The target is 6-carboxy-5,6,7,8-tetrahydropterin synthase from Bacillota.

Target sequence: MVALTYIFTFEAAHCLEGYAGDCAHLHGHSYRLEVTVKGPVQADGMVIDFAVLKTLVEESIINRVDHQYLNEVVSFVPTCENLLLWFWKELGAALKPYPHLVLERLVLWETSNARAEITREMESR

Starting nanobody, numbered sequentially along the chain: QVQLQESGGGLVQAGGSLRLSCAASGGTSSIRVMGWFRQAPGKEREFVAASGIILGETYYADSVRGRFTISRDNAKNTVYLEMNSLKPEDTAVYYCAAAKRASPYYYRPEAYDFWGQGTQVTVSS

Structure prediction before any mutation:
């Protein structure tokens, strides 16, 4: 079993407070997402091609959130924690065609000093 | 413009059950949250329940928690309110509401962009 990690960045804004319909404090962030998958090395010498993993994550989540106002993209309050829960669900579905792969870990950095993490062990509890 | 149509209101005995429906039409792809408010005569419109479209997240007023269930049929753009163990205090006009944005103030009418005409629910003792 070998774990692979690919790192993505995206720019997005959210509002976590204010009046209905109006944002009191719009916050923009340069998010960093680390996606870790795990699986056996296949006959071609790969767990998964990094280009395939990159495209899978871009199409399933990154392209939907990049340069977006997240409050108009999702239906939940777009905290770092809630984004990770949503990303976990979306990537789990996107990996269905690869039954040999396991989604092992996601780490989402909101700033250089603040991150949230979800692991397969945490989610299975 | 999004239009919301409530149905399912009526007269019911205390302890009984009733199911409200709210169908959304026009521009529905922008909807992120749908919910229910109610207004008794001489009182302000109060939050009952809401549901988010992305994760199926649900929210309830304390006065209805455990008795009312909100659910959603995304294919029909319809939200339902299953009301059980009804009390005379539940007598009100029930309004469907929809929002284009996620907000932490989902319990306030100001968070919602679209409103239905209302349906009367009367609970007799």
């Amino acid at each position: 079993m070998v774990a692979l990690t690919y790192i993505f960045t995206f720019e997005a804004a959210h509002c976590l407070e204010g009046y209905a319909g109006d944002c009191a404090h719009l916050h923009g962030h340069s998010y960093r997402l680390e996606v870790t998958v795990k699986g056996p090395v296949q006959a071609d010498g790969m767990v998964i091609d990094f280009a395939v993993l990159k495209t899978l994550v871009e199409e399933s989540i990154i392209n939907r959130v990049d340069h977006q106002y997240l409050n108009e993209v999702v239906s939940f309050v777009p905290t770092c924690e809630n984004l990770l829960l949503w990303f976990w669900k979306e990537l789990g579905a996107a990996l269905k065609p690869y039954p040999h792969l396991v989604l092992e870990r996601l780490v989402l950095w909101e700033t250089s000093n603040a991150r949230a993490e979800i692991t397969r062990e945490m989610e299975s509890r | 413009q999004v239009q919301l149509q409530e149905s399912g209101g009526g007269l019911v005995q205390a302890g009984g059950s009733l199911r409200l429906s709210c169908a959304a039409s026009g521009g529905t792809s922008s909807i992120r949250v749908m919910g229910w408010f109610r207004q008794a005569p001489g009182k302000e419109r109060e939050f009952v329940a809401a549901s988010g479209i992305i994760l199926g997240e649900t929210y309830y007023a304390d006065s209805v928690r455990g008795r009312f269930t909100i659910s959603r049929d995304n294919a029909k753009n319809t939200v339902y309110l299953e009301m059980n163990s009804l009390k005379p205090e539940d007598t009100a006009v029930y309004y469907c509401a929809a929002a284009k944005r996620a907000s932490p103030y989902y319990y306030r009418p100001e968070a919602y962009d679209f409103w239905g005409q209302g349906t009367q629910v009367t609970v007799s003792s």

Every structure and binding outcome described here is computed, and none has been measured.

## Step 1: Leu55→Asp, Tyr105→Ser, Glu110→Tyr

In the binder's CDR2, Leu55 rests against target Phe76 and Trp86. In CDR3, Tyr105 contacts target Glu17 and Gly18, and Glu110 contacts target Ala20. Replacing all three is predicted to weaken binding, and the variant has no reliable pose. A carboxylate is probably a poor partner for two aromatic rings, although any of the substitutions could be responsible.

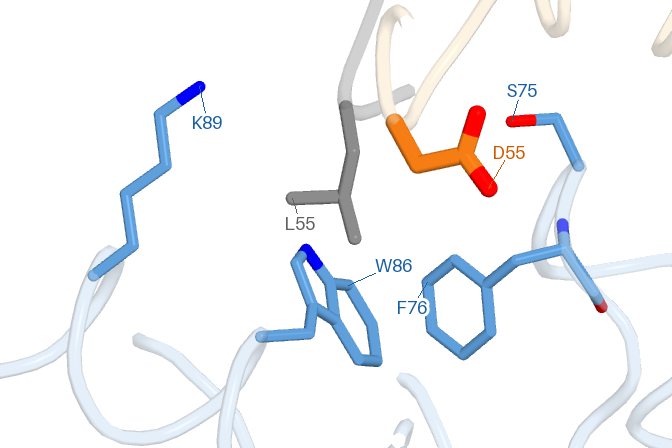
Leu55→Asp overlaid on the earlier pose near target Phe76 and Trp86, with the old side chain gray, the new one orange and target residues blue. Each close-up shows one of several predicted models, with close polar atoms joined by dashes; the text goes by what most predictions agree on, which may be fewer bonds.

## Step 2: Pro104→Leu

Pro104 in CDR3 lies against target Val77. With leucine here, predicted affinity decreases, and the binder cannot be placed with confidence. Both side chains are nonpolar, so the likely loss is proline's compact shape or its restraint on the loop backbone.

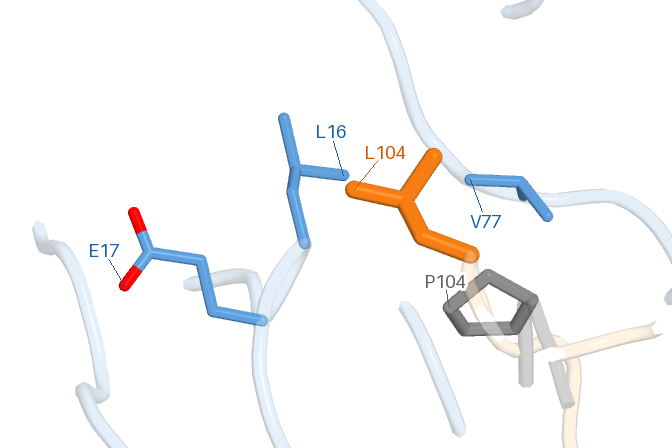
Pro104→Leu with target Leu16, Glu17 and Val77.

## Step 3: Gly52→Tyr, Ile54→Pro, Arg101→Lys

Gly52 in CDR2 grazes target Ser75. Nearby, Ile54 contacts target Val74, Ser75, Phe76 and Trp86, and its backbone hydrogen-bonds to Ser75. Arg101 in CDR3 lies along target Tyr69, Asn71 and Glu72, with a salt bridge to Glu72 and a hydrogen bond to the Gly21 backbone.

The combination is predicted to be deleterious and leaves the pose uncertain. Tyrosine adds bulk, proline removes a backbone NH, and lysine offers fewer hydrogen-bond donors than arginine, but these possible costs cannot be separated.

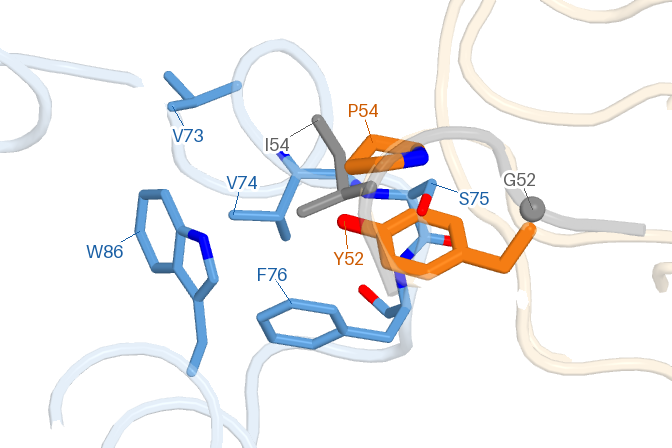
Ile54→Pro and Gly52→Tyr overlaid on the earlier pose near target Val74, Ser75, Phe76 and Trp86.

## Step 4: Ile53→His

Ile53 in CDR2 engages the target only through a backbone hydrogen bond to Ser75. Histidine is predicted to strengthen binding, and this variant becomes the incumbent.

His53 keeps that bond and adds no contact. Elsewhere, binder Arg32 gains contact with target Glu72, while binder Glu110 leaves target Ala20. These shifts do not clearly explain the gain, which may be an indirect effect on loop conformation.

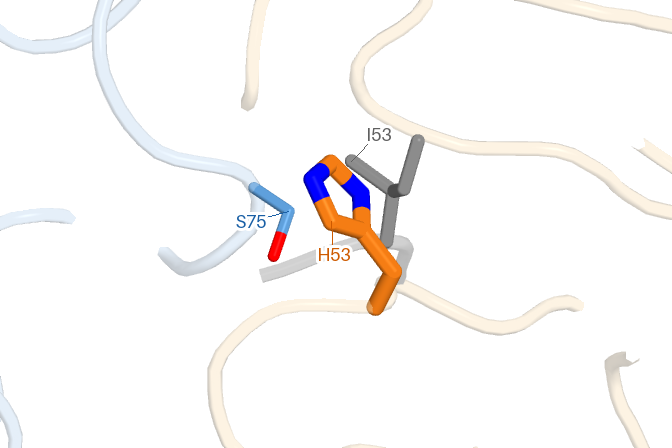
Ile53→His beside target Ser75.

## Step 5: Leu55→Arg, Ser103→Arg, Tyr105→Glu

In the incumbent, Leu55 nestles against target Phe76 and the helix bearing Asn82, Leu85 and Trp86. Ser103 in CDR3 brushes target Val77. Tyr105 covers target Glu17, Gly18 and Tyr19, hydrogen-bonding to the backbone of the latter two.

Predicted affinity decreases sharply, and no dependable pose emerges. Two arginines beside largely nonpolar surfaces and a glutamate near target Glu17 are all plausible liabilities.

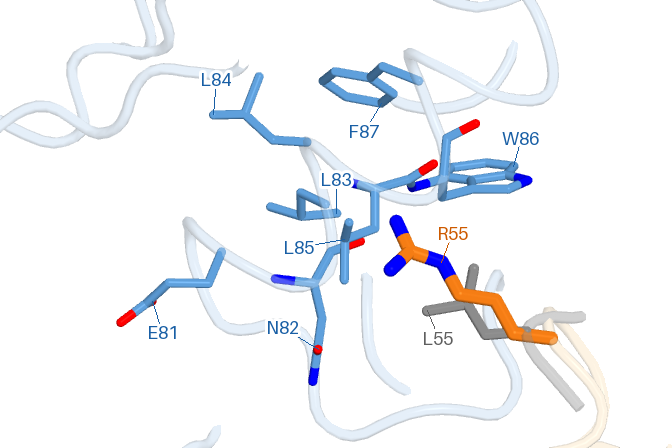
Leu55→Arg overlaid on the earlier pose near target Asn82, Leu85 and Trp86.

## Step 6: Ile54→His

Binder Ile54 sits against target Val74, Ser75, Phe76 and Trp86, and its backbone now hydrogen-bonds to both Ser75 and Lys89. The substitution is predicted to be beneficial, so His54 joins His53 in the incumbent.

Histidine retains all those contacts and adds a hydrogen bond to the backbone of target Ser75. Its ring probably suits a site where aromatic side chains adjoin an exposed main chain, because it supplies a flat face and a polar edge together.

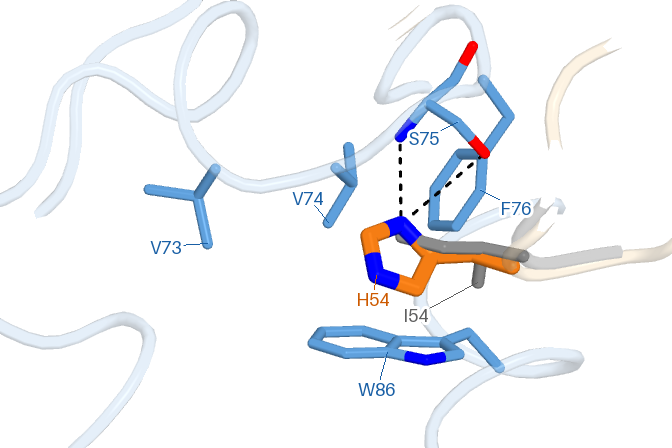
Ile54→His with target Val74, Ser75, Phe76 and Trp86.

## Step 7: Ala111→Lys

Ala111 in CDR3 has no persistent contact with the target. Lysine at this position is predicted to weaken binding greatly.

Lys111 forms a salt bridge with target Glu17 and a hydrogen bond to the Gly21 backbone, but binder Arg101 loses its salt bridge with target Glu72. In this setting, the new ion pair appears to come at the expense of a more valuable one.

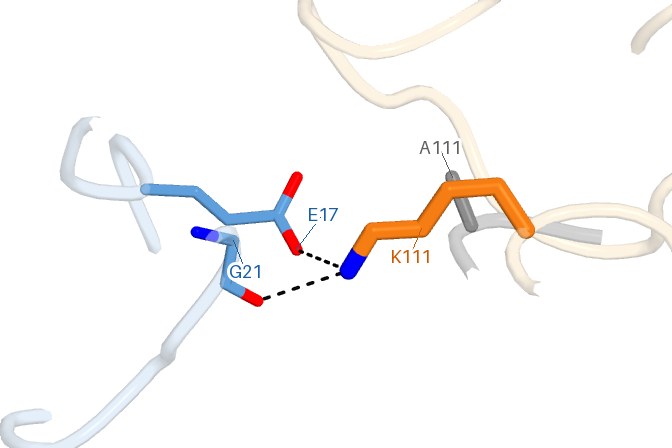
Ala111→Lys with target Glu17 and Gly21.

## Step 8: Lys100→Arg

Lys100 in CDR3 makes only glancing contact with target Asn71 and Glu72. The exchange is predicted to be neutral, and the incumbent stays. Arginine is just as peripheral and carries the same charge, which probably leaves the interface little changed.

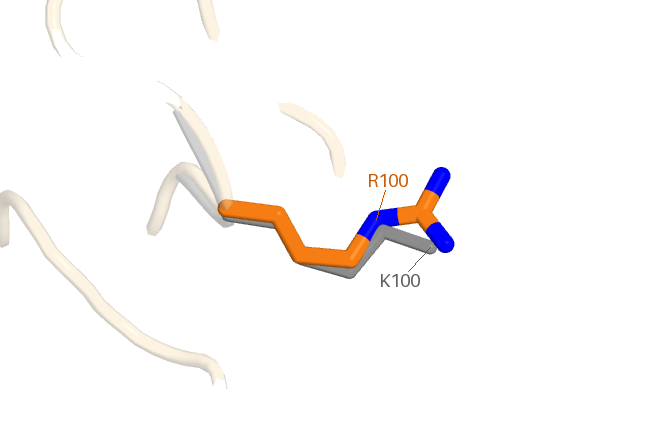
Lys100→Arg, with no target residue close enough to be drawn.

## Step 9: Arg32→Gly, Glu57→Pro, Tyr105→Val

Arg32 in CDR1 runs along the target from Glu72 to Ser75, hydrogen-bonding to the backbone of Glu72 and Val73. Glu57 in CDR2 contacts target Ser75 and Phe76, bonding to the serine and to the phenylalanine's backbone. Tyr105 lies on target Gly18 and Tyr19 and bonds to the Gly18 backbone.

Together the substitutions are predicted to be strongly deleterious, with no well-defined pose. None of the new side chains can hydrogen-bond, so all three CDRs probably lose polar contacts at once.

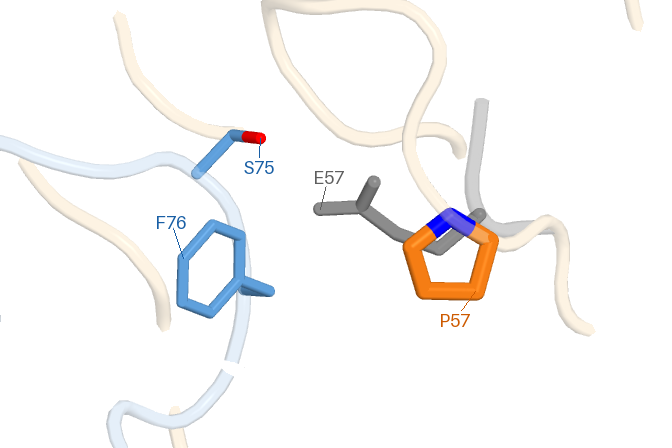
Glu57→Pro overlaid on the earlier pose near target Ser75 and Phe76.

## Step 10: Gly52→Arg

Binder Gly52 lies just within reach of target Ser75. With arginine, predicted affinity decreases steeply and the binder's placement becomes uncertain. As with the tyrosine in step 3, there may be no room for a large side chain, or CDR2 may need glycine's backbone freedom. A residue with little contact is not necessarily free to change.

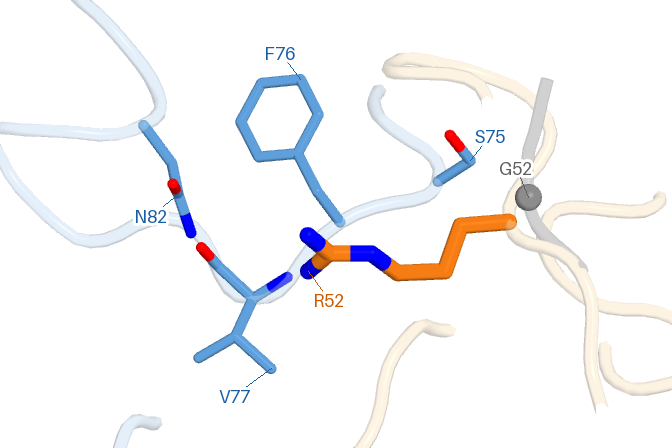
Gly52→Arg overlaid on the earlier pose near target Ser75, Phe76, Val77 and Asn82.

## Step 11: Leu55→Phe

Binder Leu55 occupies the patch formed by target Phe76, Asn82, Leu85 and Trp86. Phenylalanine is predicted to weaken binding substantially.

The binder adopts a different pose, with Phe55 against target Asn71 and Glu72. Hydrophobicity alone seems insufficient for the original patch, which may fit a branched leucine better than a larger, rigid ring.

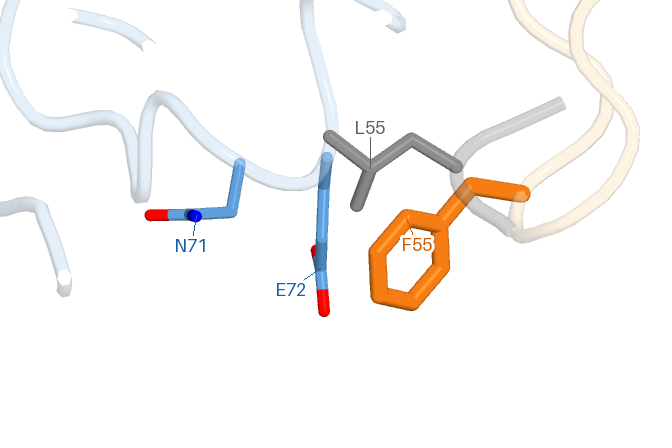
Leu55→Phe near target Asn71 and Glu72, with the old binder overlaid on the new pose.

## Step 12: Tyr105→Leu

Binder Tyr105 contacts target Gly18 and Tyr19 and hydrogen-bonds to the Gly18 backbone. Predicted affinity decreases when leucine takes its place.

The pose changes here too, bringing Leu105 against target Leu85. An aliphatic side chain may prefer that nonpolar surface to the polar backbone around Gly18, so the result need not mean that tyrosine itself is essential.

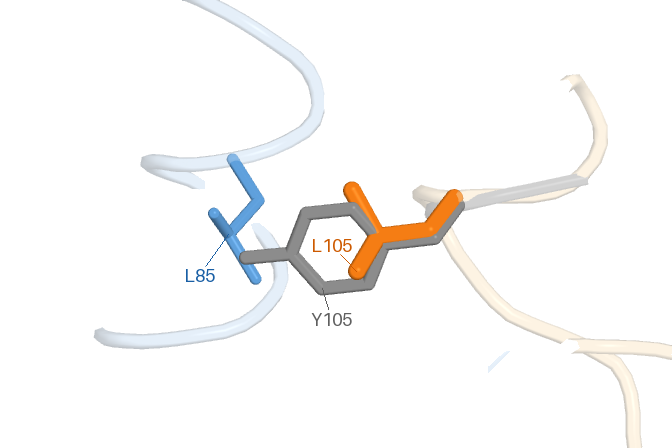
Tyr105→Leu near target Leu85, with the old binder overlaid on the new pose.

## Step 13: Lys100→Tyr, Arg101→Asn, Pro104→Asp

In CDR3, Lys100 skims target Asn71 and Glu72, Arg101 contacts target Tyr69 and Asn71 while pairing with Glu72, and Pro104 meets target Val77. This set is predicted to be highly deleterious, and it yields no trustworthy pose. Removing two positive charges and adding a negative one probably suits the acidic neighborhood of Glu72 poorly, though losing proline may also contribute.

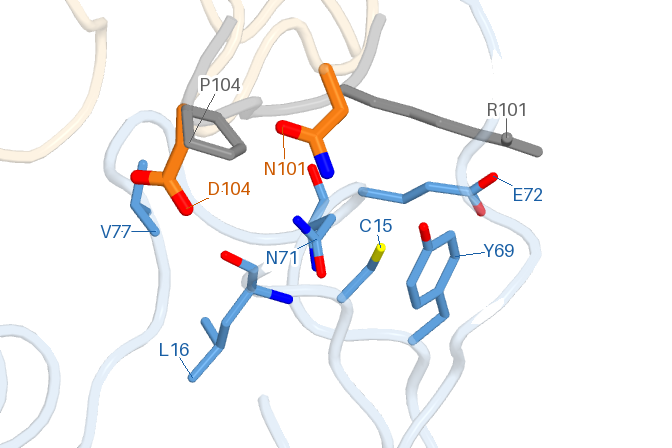
Pro104→Asp and Arg101→Asn overlaid on the earlier pose near target Tyr69, Asn71, Glu72 and Val77.

## Step 14: Tyr105→Gly, Ala111→Lys, Asp113→Asn

Of these CDR3 residues, only Tyr105 steadily engages the target, at Gly18 and Tyr19. The three substitutions together are predicted to strengthen binding, and all pass into the incumbent.

Gly105 only brushes target Gly18, but binder Pro104 gains contacts with target Leu16, Glu17 and Gly18. Lys111 hydrogen-bonds to the backbone of target Tyr19 and Gly21, while Asn113 makes no lasting contact. Unlike in step 7, the salt bridge from binder Arg101 to target Glu72 survives.

Removing the tyrosine ring may let CDR3 settle closer and give the lysine a better position. No substitution can be credited individually, but the effect of Lys111 evidently depends on its neighbors.

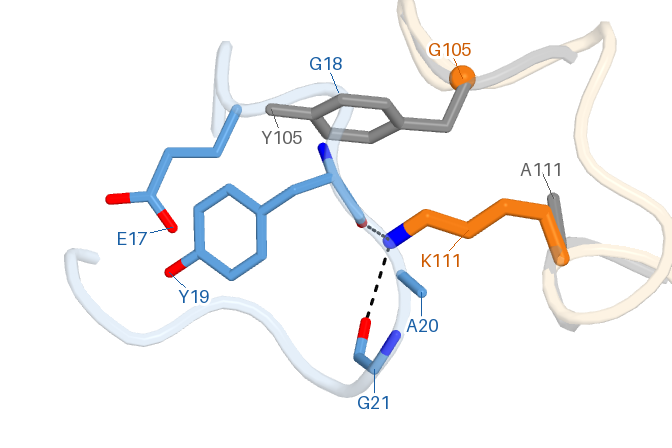
Ala111→Lys and Tyr105→Gly with the target loop from Glu17 to Gly21.

## Step 15: His54→Asn

Binder His54 contacts target Val74, Ser75, Phe76 and Trp86, with hydrogen bonds to Ser75 and Lys89. Asparagine brings a large decrease in predicted affinity, and the pose is no longer well determined. Its amide can mimic some of histidine's hydrogen bonding but offers less nonpolar surface. Since isoleucine also supports the pose, packing is probably the basic requirement here and the side-chain bond a bonus.

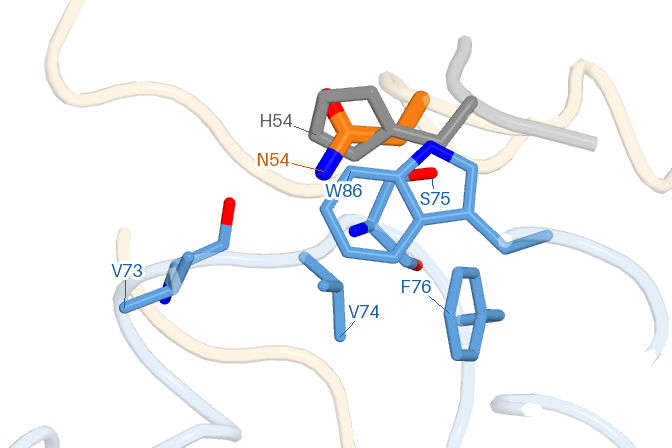
His54→Asn overlaid on the earlier pose near target Val74, Ser75, Phe76 and Trp86.

## Step 16: Glu57→Leu

Binder Glu57 hydrogen-bonds to target Ser75 and the Phe76 backbone while lying against both residues. Leucine is predicted to weaken binding severely, and no convincing pose is found. Despite the nearby aromatic ring, this position probably needs a polar group to satisfy the target's hydroxyl and backbone.

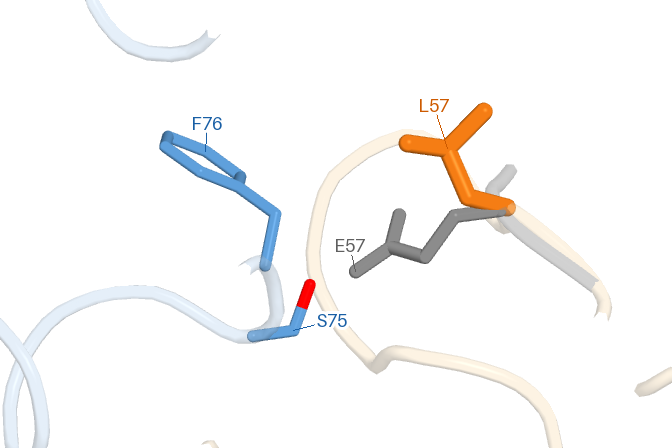
Glu57→Leu overlaid on the earlier pose near target Ser75 and Phe76.

## Step 17: Arg101→Ile

Binder Arg101 stretches along target Tyr69, Asn71 and Glu72, forming a salt bridge with the glutamate. Isoleucine is predicted to be deleterious.

Ile101 still touches Asn71 and Glu72 but loses the salt bridge and the Tyr69 contact. Binder Arg108 and Lys111 also lose their bonds to the backbone of target Gly18 and Tyr19, respectively. The arginine thus appears to help position the rest of CDR3.

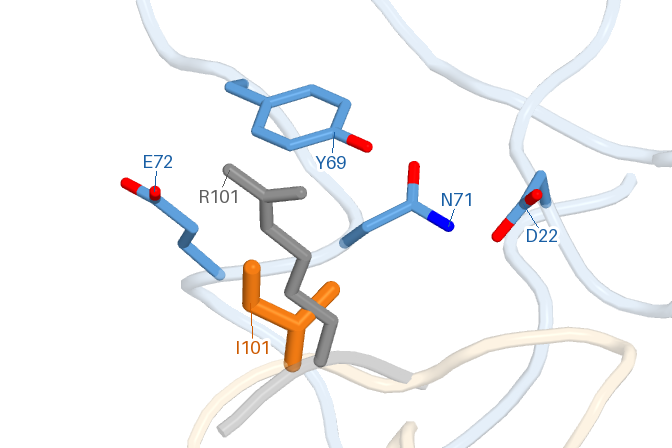
Arg101→Ile with target Asp22, Tyr69, Asn71 and Glu72.

## Step 18: Glu57→Asn

Binder Glu57 bonds to the side chain of target Ser75 and the backbone of Phe76. With asparagine, predicted affinity decreases, though by less than with leucine.

Asn57 still contacts Phe76 but trades both bonds for one to the Ser75 backbone, and binder His54 gains a bond to the serine's side chain. A short, neutral amide seems to be only a partial substitute for glutamate's reach and charge.

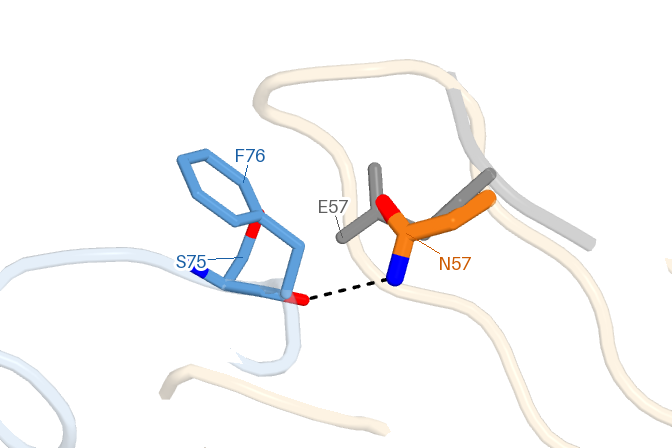
Glu57→Asn with target Ser75 and Phe76.

## What the predictions favor

The best design is the incumbent from step 14, carrying Ile53→His, Ile54→His, Tyr105→Gly, Ala111→Lys and Asp113→Asn. It is predicted to bind far more strongly than the starting nanobody, with a confidently modelled interface.

Final sequence: QVQLQESGGGLVQAGGSLRLSCAASGGTSSIRVMGWFRQAPGKEREFVAASGHHLGETYYADSVRGRFTISRDNAKNTVYLEMNSLKPEDTAVYYCAAAKRASPGYYRPEKYNFWGQGTQVTVSS

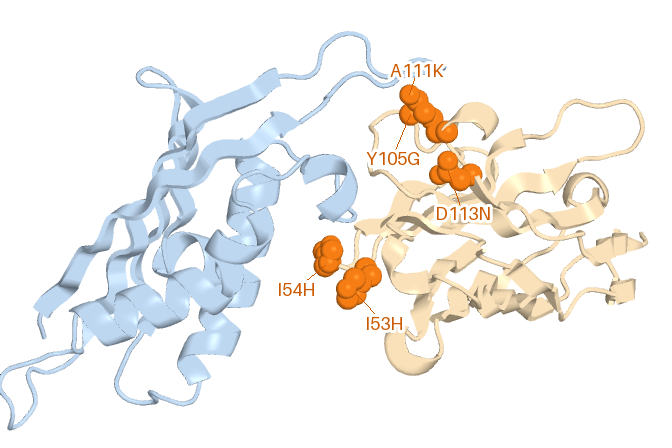
The final complex, with the target pale blue, the binder pale orange and side chains that differ from the start as orange spheres.

The core of the site is the target segment from Asn71 to Val77, together with the helix face around Trp86. In CDR2, the predictions favor histidine at 53, a histidine at 54 that both packs and hydrogen-bonds, leucine at 55 against the nonpolar patch, and a carboxylate at 57 reaching target Ser75 and Phe76. Binder Arg32 and Ala102 add hydrogen bonds along the same segment, though neither is tested alone.

In CDR3, the predictions favor a long cationic side chain at 101, paired with target Glu72, and a compact proline at 104. The target loop from Leu16 to Gly21 is held by that proline and by backbone hydrogen bonds from binder Arg108 and Lys111. The lysine is favored only in the company of Gly105 and Asn113.

The changes to avoid are bulk at binder position 52, a small amide at 54, phenylalanine at 55, a nonpolar or shortened side chain at 57, and leucine at 104 or 105. New contacts are also suspect if they cost the salt bridge between binder Arg101 and target Glu72.